# Mutating a minibinder against a PRC-barrel domain protein

The target is a PRC-barrel domain-containing protein from Gloeobacterales.

Target sequence: MLPAIDPLSFPDAAFVGDVLVVDVRGRHLGDVEGVQIKPARGVRAMLGDPLGRRNKPVESGPDRLTLTVAIDFDAYPGDRRLWVQSPAGDSNQLLLTVML

Starting binder: SPEEKAERLMELWEEARRQGLSDAEFAERLVAPMRGASREELLENARHWHDIYVVVMRSDDPRLKAARGFMEEFKKAERRLYLEYLRANQ

Predicted structure:
């Protein structure tokens, strides 16, 4: 079954220099193995909290998943699309607007 | 060029200081014309200022380094501008 993420569980915007640790909600998230963000210039998307910014456990399960998005200080403002990847395929794309 | 724009910004900032404006007051003057602008106008404006911000933050020139505090106040004003847009368009 394809993973799906509730767009309302993901932020609308991020600002240069931010590191966002986000608990998204959805369906079929338990076997997610990757995350992509495009365009990737100045931004990184990662599963879990590999940068250690949160003092809480990360979430991973069929309806919950922790993601990290890091925005470099010199990231160019504009829209990014983010999605997760499973063996079944790619999720819906989420919009993230990078602002100054 | 972004360097020329940064130089013109520096002249305006130095004049604002001579007039007694705080960095926050000057930053609000710079963002005020964009209130009520469309999303695309706000993005184009952000890209314009991003180029200037990067020049200021990467520079070794003592004059530009002195303006980094102002650039942080300006960034806060730009963030407020976009957050206001988001609230108005919920």
């Amino acid at each position: 079954m394809l993973p799906a993420i509730d767009p309302l569980s993901f932020p609308d915007a991020a600002f240069v220099g931010d590191v966002l640790v986000v608990d998204v909600r959805g369906r079929h998230l338990g076997d997610v193995e990757g995350v992509q963000i495009k365009p990737a210039r100045g931004v990184r998307a990662m599963l879990g909290d590999p940068l250690g910014r949160r003092n809480k456990p990360v979430e991973s399960g069929p309806d919950r998943l922790t993601l990290t998005v890091a925005i470099d200080f010199d990231a160019y403002p504009g829209d990014r699309r983010l999605w997760v990847q499973s063996p079944a395929g790619d999720s819906n794309q989420l919009l993230l607007t990078v602002m100054l | 060029s972004p360097e020329e724009k940064a130089e013109r910004l520096m002249e305006l900032w130095e004049e604002a200081r001579r007039q007694g404006l705080s960095d926050a007051e000057f930053a609000e003057r710079l963002v005020a014309p964009m209130r009520g602008a469309s999303r695309e106008e706000l993005l184009e404006n952000a890209r314009h200022w991003h180029d200037i911000y990067v020049v200021v933050m990467r520079s070794d020139d003592p004059r530009l380094k002195a303006a980094r505090g102002f650039m942080e106040e300006f960034k806060k004003a730009e963030r407020r501008l976009y957050l206001e847009y988001l609230r108005a368009n919920q």

All structures and effects described here are predictions from a model, and none has been checked by experiment.

## Round 1: H48F and E78D

In silico, H48F with E78D should greatly raise affinity over the starting binder. Binder position 48, on helix 3, makes no lasting target contact as either His or Phe. On helix 4, the shorter Asp78 rests against target Leu100, as Glu78 did. Binder His50 gains a hydrogen bond to the backbone of target Phe73 and leaves target Tyr76. That adjustment may contribute, but neither mutation can be credited alone. The double mutant becomes the parent.

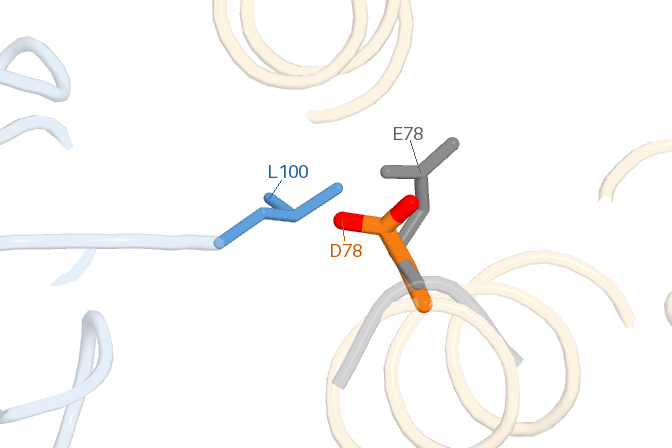
E78D beside target Leu100, with the old side chain in gray, the new one in orange and the target in blue. Throughout, dashed lines are the polar contacts of just the one model drawn; some don't hold up in repeat predictions, and the text doesn't count them.

## Round 2: R58L and D78N

The predicted outcome of R58L with D78N is a loss of binding. Binder Leu58 still meets target Phe73 but cannot form the arginine's salt bridge to target Asp74, a plausible cost. Binder Asn78 stays against target Leu100, while binder His50 and Phe74 lose that contact, and His50 also drops its bond to the Phe73 backbone. The parent is kept.

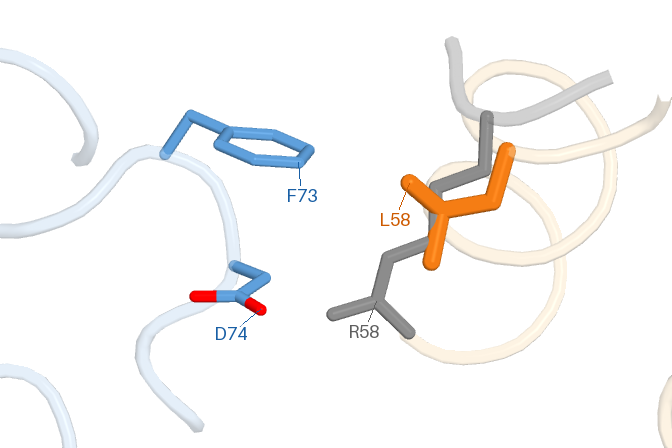
R58L with target Phe73 and Asp74.

## Round 3: Y53I and V54A

Y53I and V54A, within the binding region, together have a neutral influence on modelled binding. Binder Ile53 keeps the tyrosine's contact with target Leu100 but not Phe73, and Ala54 no longer reaches target Asp74. Binder Ala46 gains contact with Leu100, and binder His50 moves its hydrogen bonding from the backbone of target Phe73 and Ala75 to that of Asp74. These new contacts may offset the smaller side chains. Neither mutation is kept.

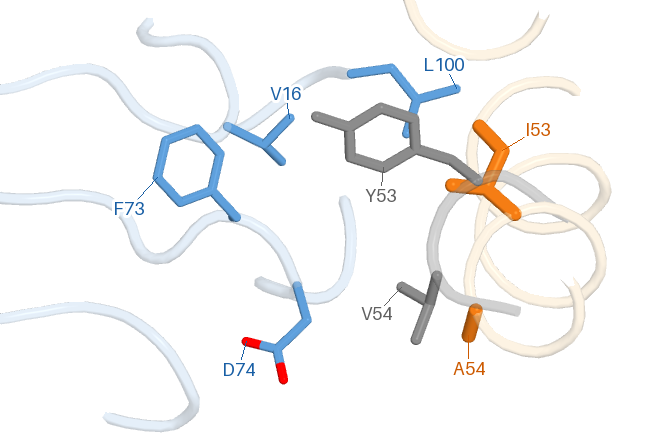
Y53I and V54A with target Val16, Phe73, Asp74 and Leu100.

## Round 4: M34E

M34E appears detrimental to predicted binding. Neither residue at this helix 2 position holds a contact with the target. The only interface change is a new hydrogen bond from binder Gln90 to target Asp12, so the contacts do not explain the loss. A charge in place of a hydrophobic side chain may unsettle the binder's own fold. The parent stands.

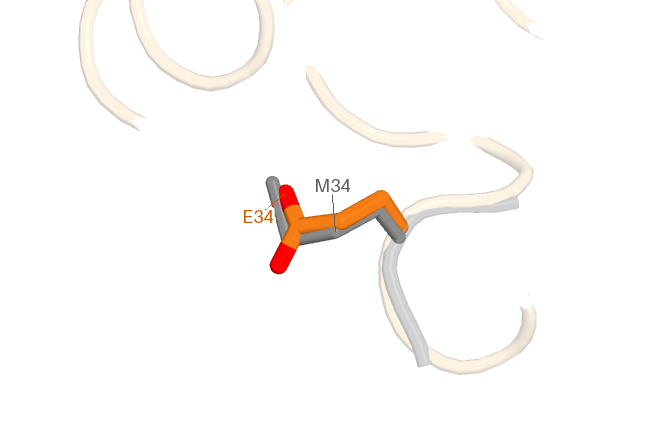
M34E, with no target residue near enough to draw.

## Round 5: K75P and L86F

In silico, K75P with L86F should sharply lower affinity. Binder Leu86 only grazes target Asp12 and Ala13, whereas Phe86 lies against both and reaches target Thr97 and Met99. Binder Lys75, however, hydrogen-bonds to the backbone of target Val16 and leans on Val16 and Leu100; Pro75 retains only a faint touch on Leu100. Proline lacks a backbone NH and may also distort helix 4, though the pairing leaves its share of the loss uncertain. Both are dropped.

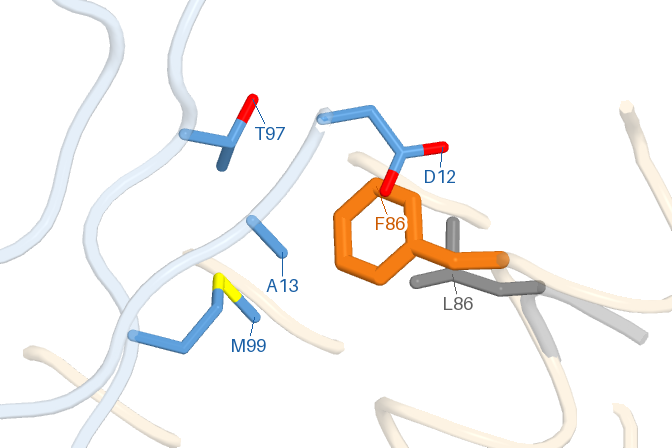
L86F with target Asp12, Ala13, Thr97 and Met99.

## Round 6: K65A

The computed outcome of K65A is a gain in binding. Binder position 65, on helix 4, does not engage the target before or after. Elsewhere, binder Arg58 adds packing against target Asp74, and binder Asp78 loosens from target Leu100. These shifts offer no clear explanation, although alanine's preference for helices may steady the binder. K65A joins the parent.

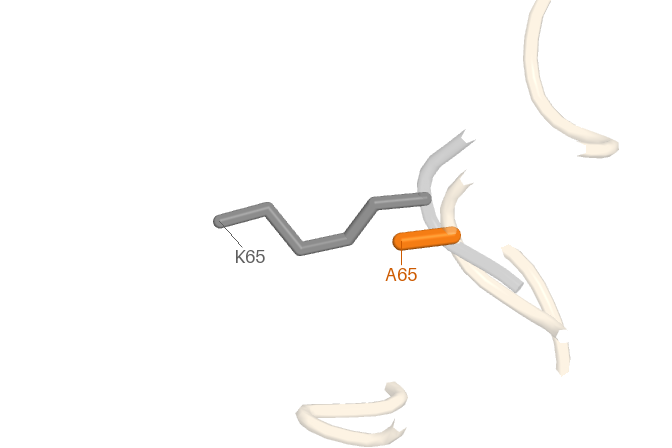
K65A, with no target residue within drawing range.

## Round 7: A46Q

A46Q, within the binding region, strongly disfavors binding in the model. Binder Ala46, on helix 3, sets its methyl group against the ring of target Pro77. The mutant cannot be placed reliably on the target, so its contacts are unknown. A likely inference is that the long, polar glutamine does not fit where the helix approaches so closely. Ala46 stays.

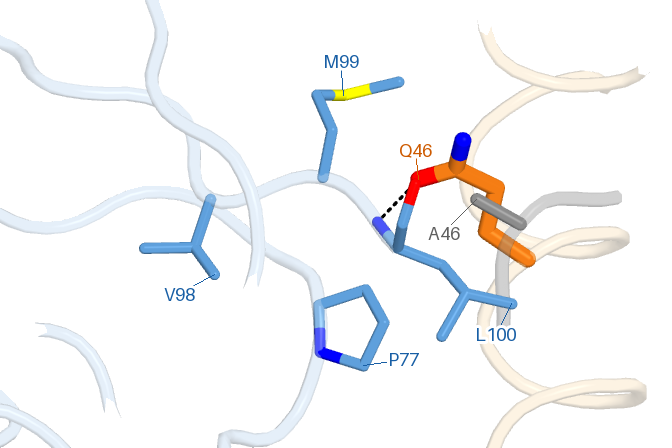
A46Q with target Pro77, Val98, Met99 and Leu100.

## Round 8: L9Q and F26Y

L9Q with F26Y appears beneficial to predicted binding. Binder positions 9 and 26 lie on helices 1 and 2 and have no persistent contact with the target in either form. The interface contacts are unchanged and do not account for the gain. Both mutations add polarity and may act through the binder's fold, but their effects cannot be separated. Both pass into the parent.

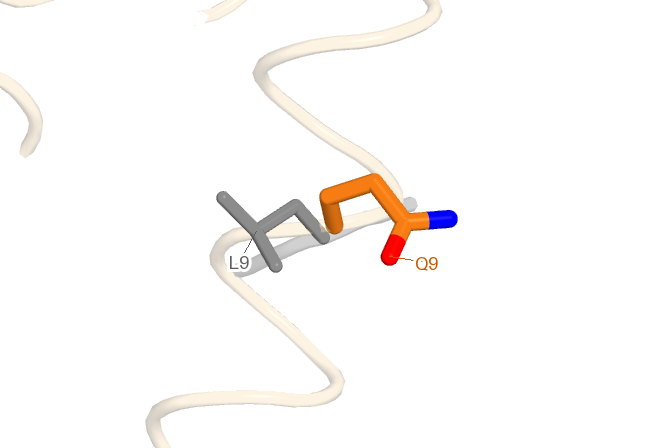
L9Q, with no target residue close enough to show.

## Round 9: A46T and M57W

In silico, A46T with M57W should lower affinity substantially. Binder Thr46 presses against target Pro77, Met99 and Leu100, which Ala46 only brushes in this parent. Binder Trp57 meets target Phe73, as Met57 did, but binder His50 and Arg58 lose their contacts with it. The hydrogen bond to the backbone of target Val16 passes from binder Lys75 to Arg79. Crowding at position 46 would agree with round 7, though the bulky tryptophan may also matter. The parent is unchanged.

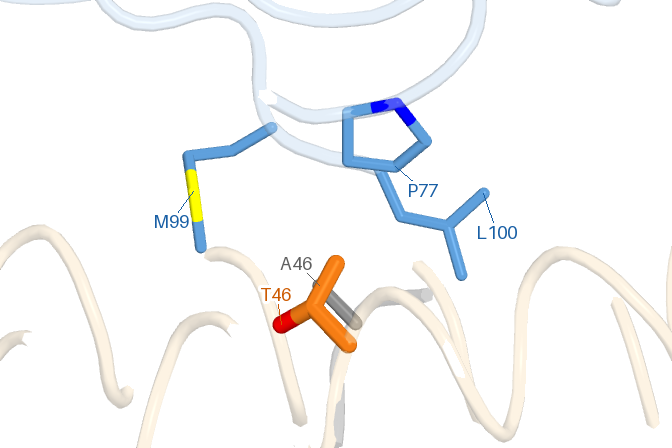
A46T with target Pro77, Met99 and Leu100.

## Round 10: L43T

The expected outcome of L43T is a loss of binding. Binder Leu43, on helix 3, covers target Pro77 and Gly78, while Thr43 leaves both and only skims target Met99. Proline and glycine offer no polar side chain to pair with, and the shorter threonine probably lacks the hydrophobic reach to cover them. Leu43 is retained.

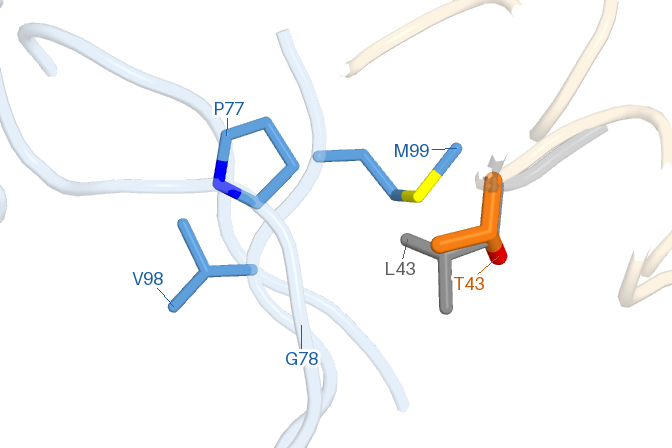
L43T with target Pro77, Gly78, Val98 and Met99.

## Round 11: F74M and D78E

F74M and D78E, within the binding region, together strongly disfavor modelled binding. Binder Phe74 rests against target Leu100, and Met74 loses that contact. The restored binder Glu78 touches Leu100 more fully than Asp78, yet binder His50 loses both Leu100 and its bond to the backbone of target Phe73. This partly reverses round 1, suggesting that side-chain length at position 78 influences His50, but removing the aromatic ring could matter as much. Neither mutation is carried forward.

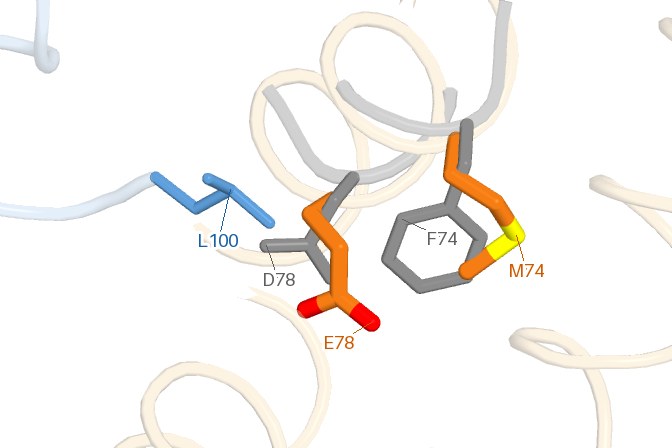
D78E and F74M with target Leu100.

## Round 12: L42Y and W49K

L42Y with W49K appears highly detrimental to predicted binding. Before and after, these helix 3 positions only graze the target, 42 at Met99 and 49 at Leu100. Binder His50 loses its hold on target Phe73 and Leu100, and binder Arg58 leaves Phe73, although binder Arg79 gains hydrogen bonds to the target backbone at Val16 and Leu100. More polar side chains at the rim may disturb how helix 3 sits. The parent stands.

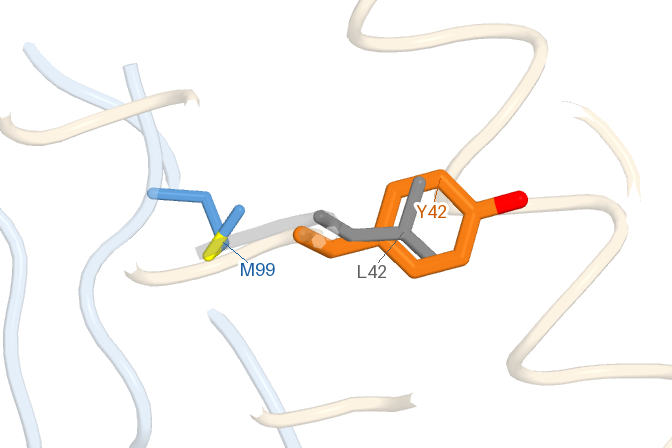
L42Y with target Met99.

## Round 13: Y53I and M57V

In silico, Y53I with M57V should greatly lower affinity. Binder Tyr53 and Met57 both lie against target Phe73, and Tyr53 also meets target Leu100. The model finds no dependable arrangement for the mutant complex. Y53I was tolerated alongside V54A in an earlier parent, so the trouble may be M57V itself or the shortening of both side chains around Phe73. Both mutations are discarded.

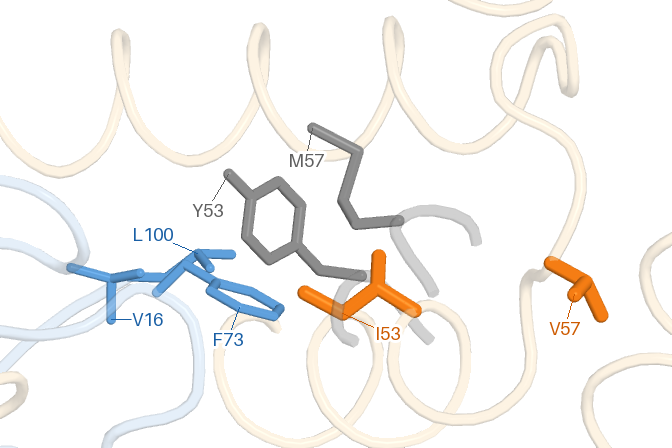
Y53I and M57V, overlaid on the parent's pose, with target Val16, Phe73 and Leu100.

## Round 14: L43I and Y82F

The predicted outcome of L43I with Y82F is weaker binding. Binder Ile43 trades leucine's firm contact with target Pro77 and Gly78 for glancing ones with those residues and target Asp79, Thr97 and Met99. Binder Phe82, lacking the hydroxyl, keeps target Ala13 and Met99 but exchanges Phe15 for Thr97. A poor fit for β-branched residues at position 43 would match round 10, although Y82F may contribute. The parent is kept.

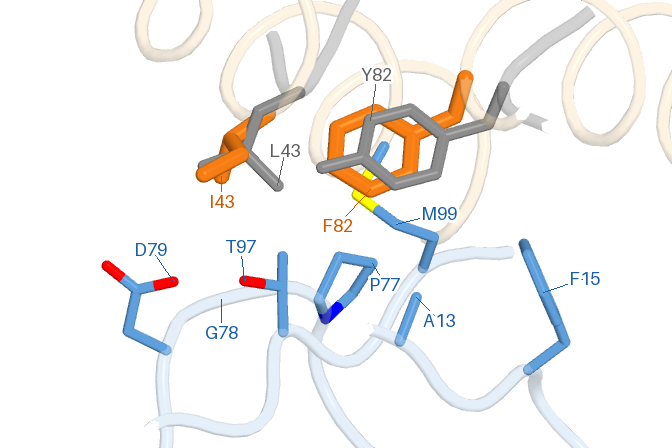
Y82F and L43I with target Ala13, Phe15, Pro77, Gly78, Asp79, Thr97 and Met99.

## Round 15: R79W

R79W, within the binding region, strongly disfavors computed binding. Binder Arg79 lies along target Phe15 and forms a salt bridge with target Asp18. Trp79 keeps the Phe15 contact but has no charge to offer Asp18, and binder Tyr82 loses its own contact with Phe15. Arginine probably suits this site because it combines a surface for packing with a positive tip. Arg79 stays.

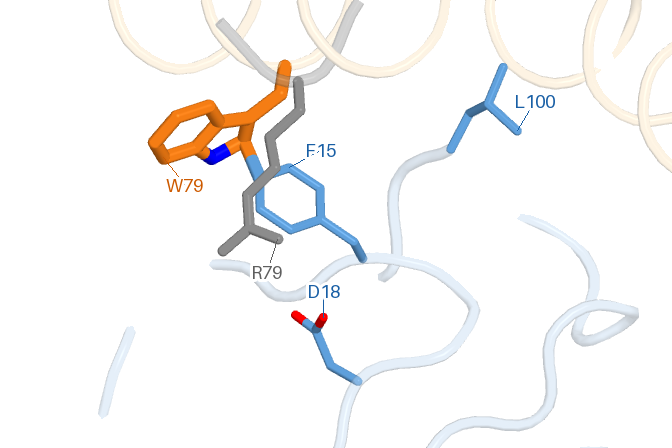
R79W with target Phe15, Asp18 and Leu100.

## Round 16: L83M

L83M appears inconsequential for predicted binding. At this helix 4 position, leucine and methionine both rest against target Phe15, and no other contact changes. Either medium-sized hydrophobic side chain seems adequate. The parent keeps Leu83.

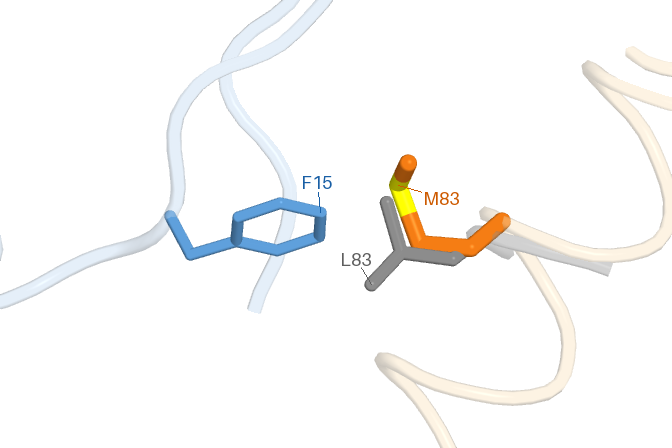
L83M with target Phe15.

## Final design: L9Q, F26Y, H48F, K65A and E78D

The best design is the parent formed in round 8. Its interface is modelled with confidence, and it is predicted to bind far better than the starting binder.

Final sequence: SPEEKAERQMELWEEARRQGLSDAEYAERLVAPMRGASREELLENARFWHDIYVVVMRSDDPRLAAARGFMEEFKKADRRLYLEYLRANQ

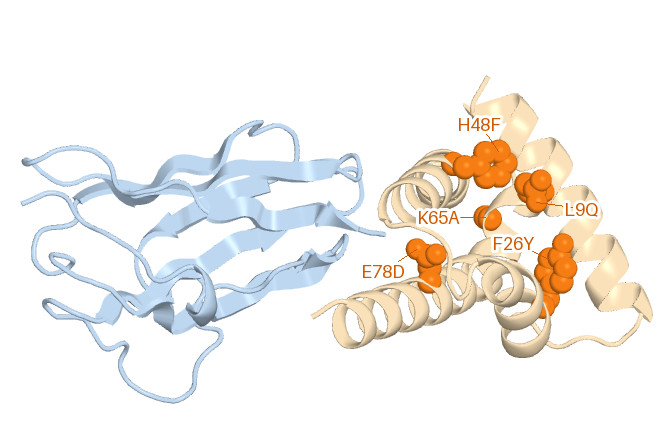
The final complex, with the target in pale blue, the binder in pale orange and the side chains that differ from the start as orange spheres.

## What the predictions favor

The modelled interface runs along binder helices 3 and 4. The retained mutations lie off that surface or at its edge, so their benefit is probably indirect.

On helix 3, the predictions favor leucine at position 43 over target Pro77 and Gly78, and a small alanine at 46. Binder Arg39 pairs with target Asp79, Arg47 bonds to the backbone of target Pro77, and Arg58 pairs with target Asp74. Binder Tyr53 and Met57 supply large, mostly nonpolar surfaces for target Phe73. Binder His50 bonds to the target backbone at Phe73 and Ala75. The Phe73 bond disappears in several poorer variants, but also in a neutral one. Binder positions 39, 47 and 50 are never mutated, so their importance is inferred from contacts alone.

On helix 4, the predictions favor an aromatic Phe74 against target Leu100, Lys75 at the backbone of target Val16, and Arg79 spanning target Phe15 and Asp18. Binder Tyr82 and either leucine or methionine at 83 also cover Phe15. The better designs have aspartate at binder position 78, though it is never tested alone.

The predictions argue against enlarging binder position 46, placing β-branched residues at 43, giving up the salt bridge at 79, or putting glutamate at 34. With less certainty, because the mutations come in pairs, they also disfavor proline at 75, losing the charge at 58 or the ring at 74, making 42 and 49 more polar, and shortening 53 and 57 together.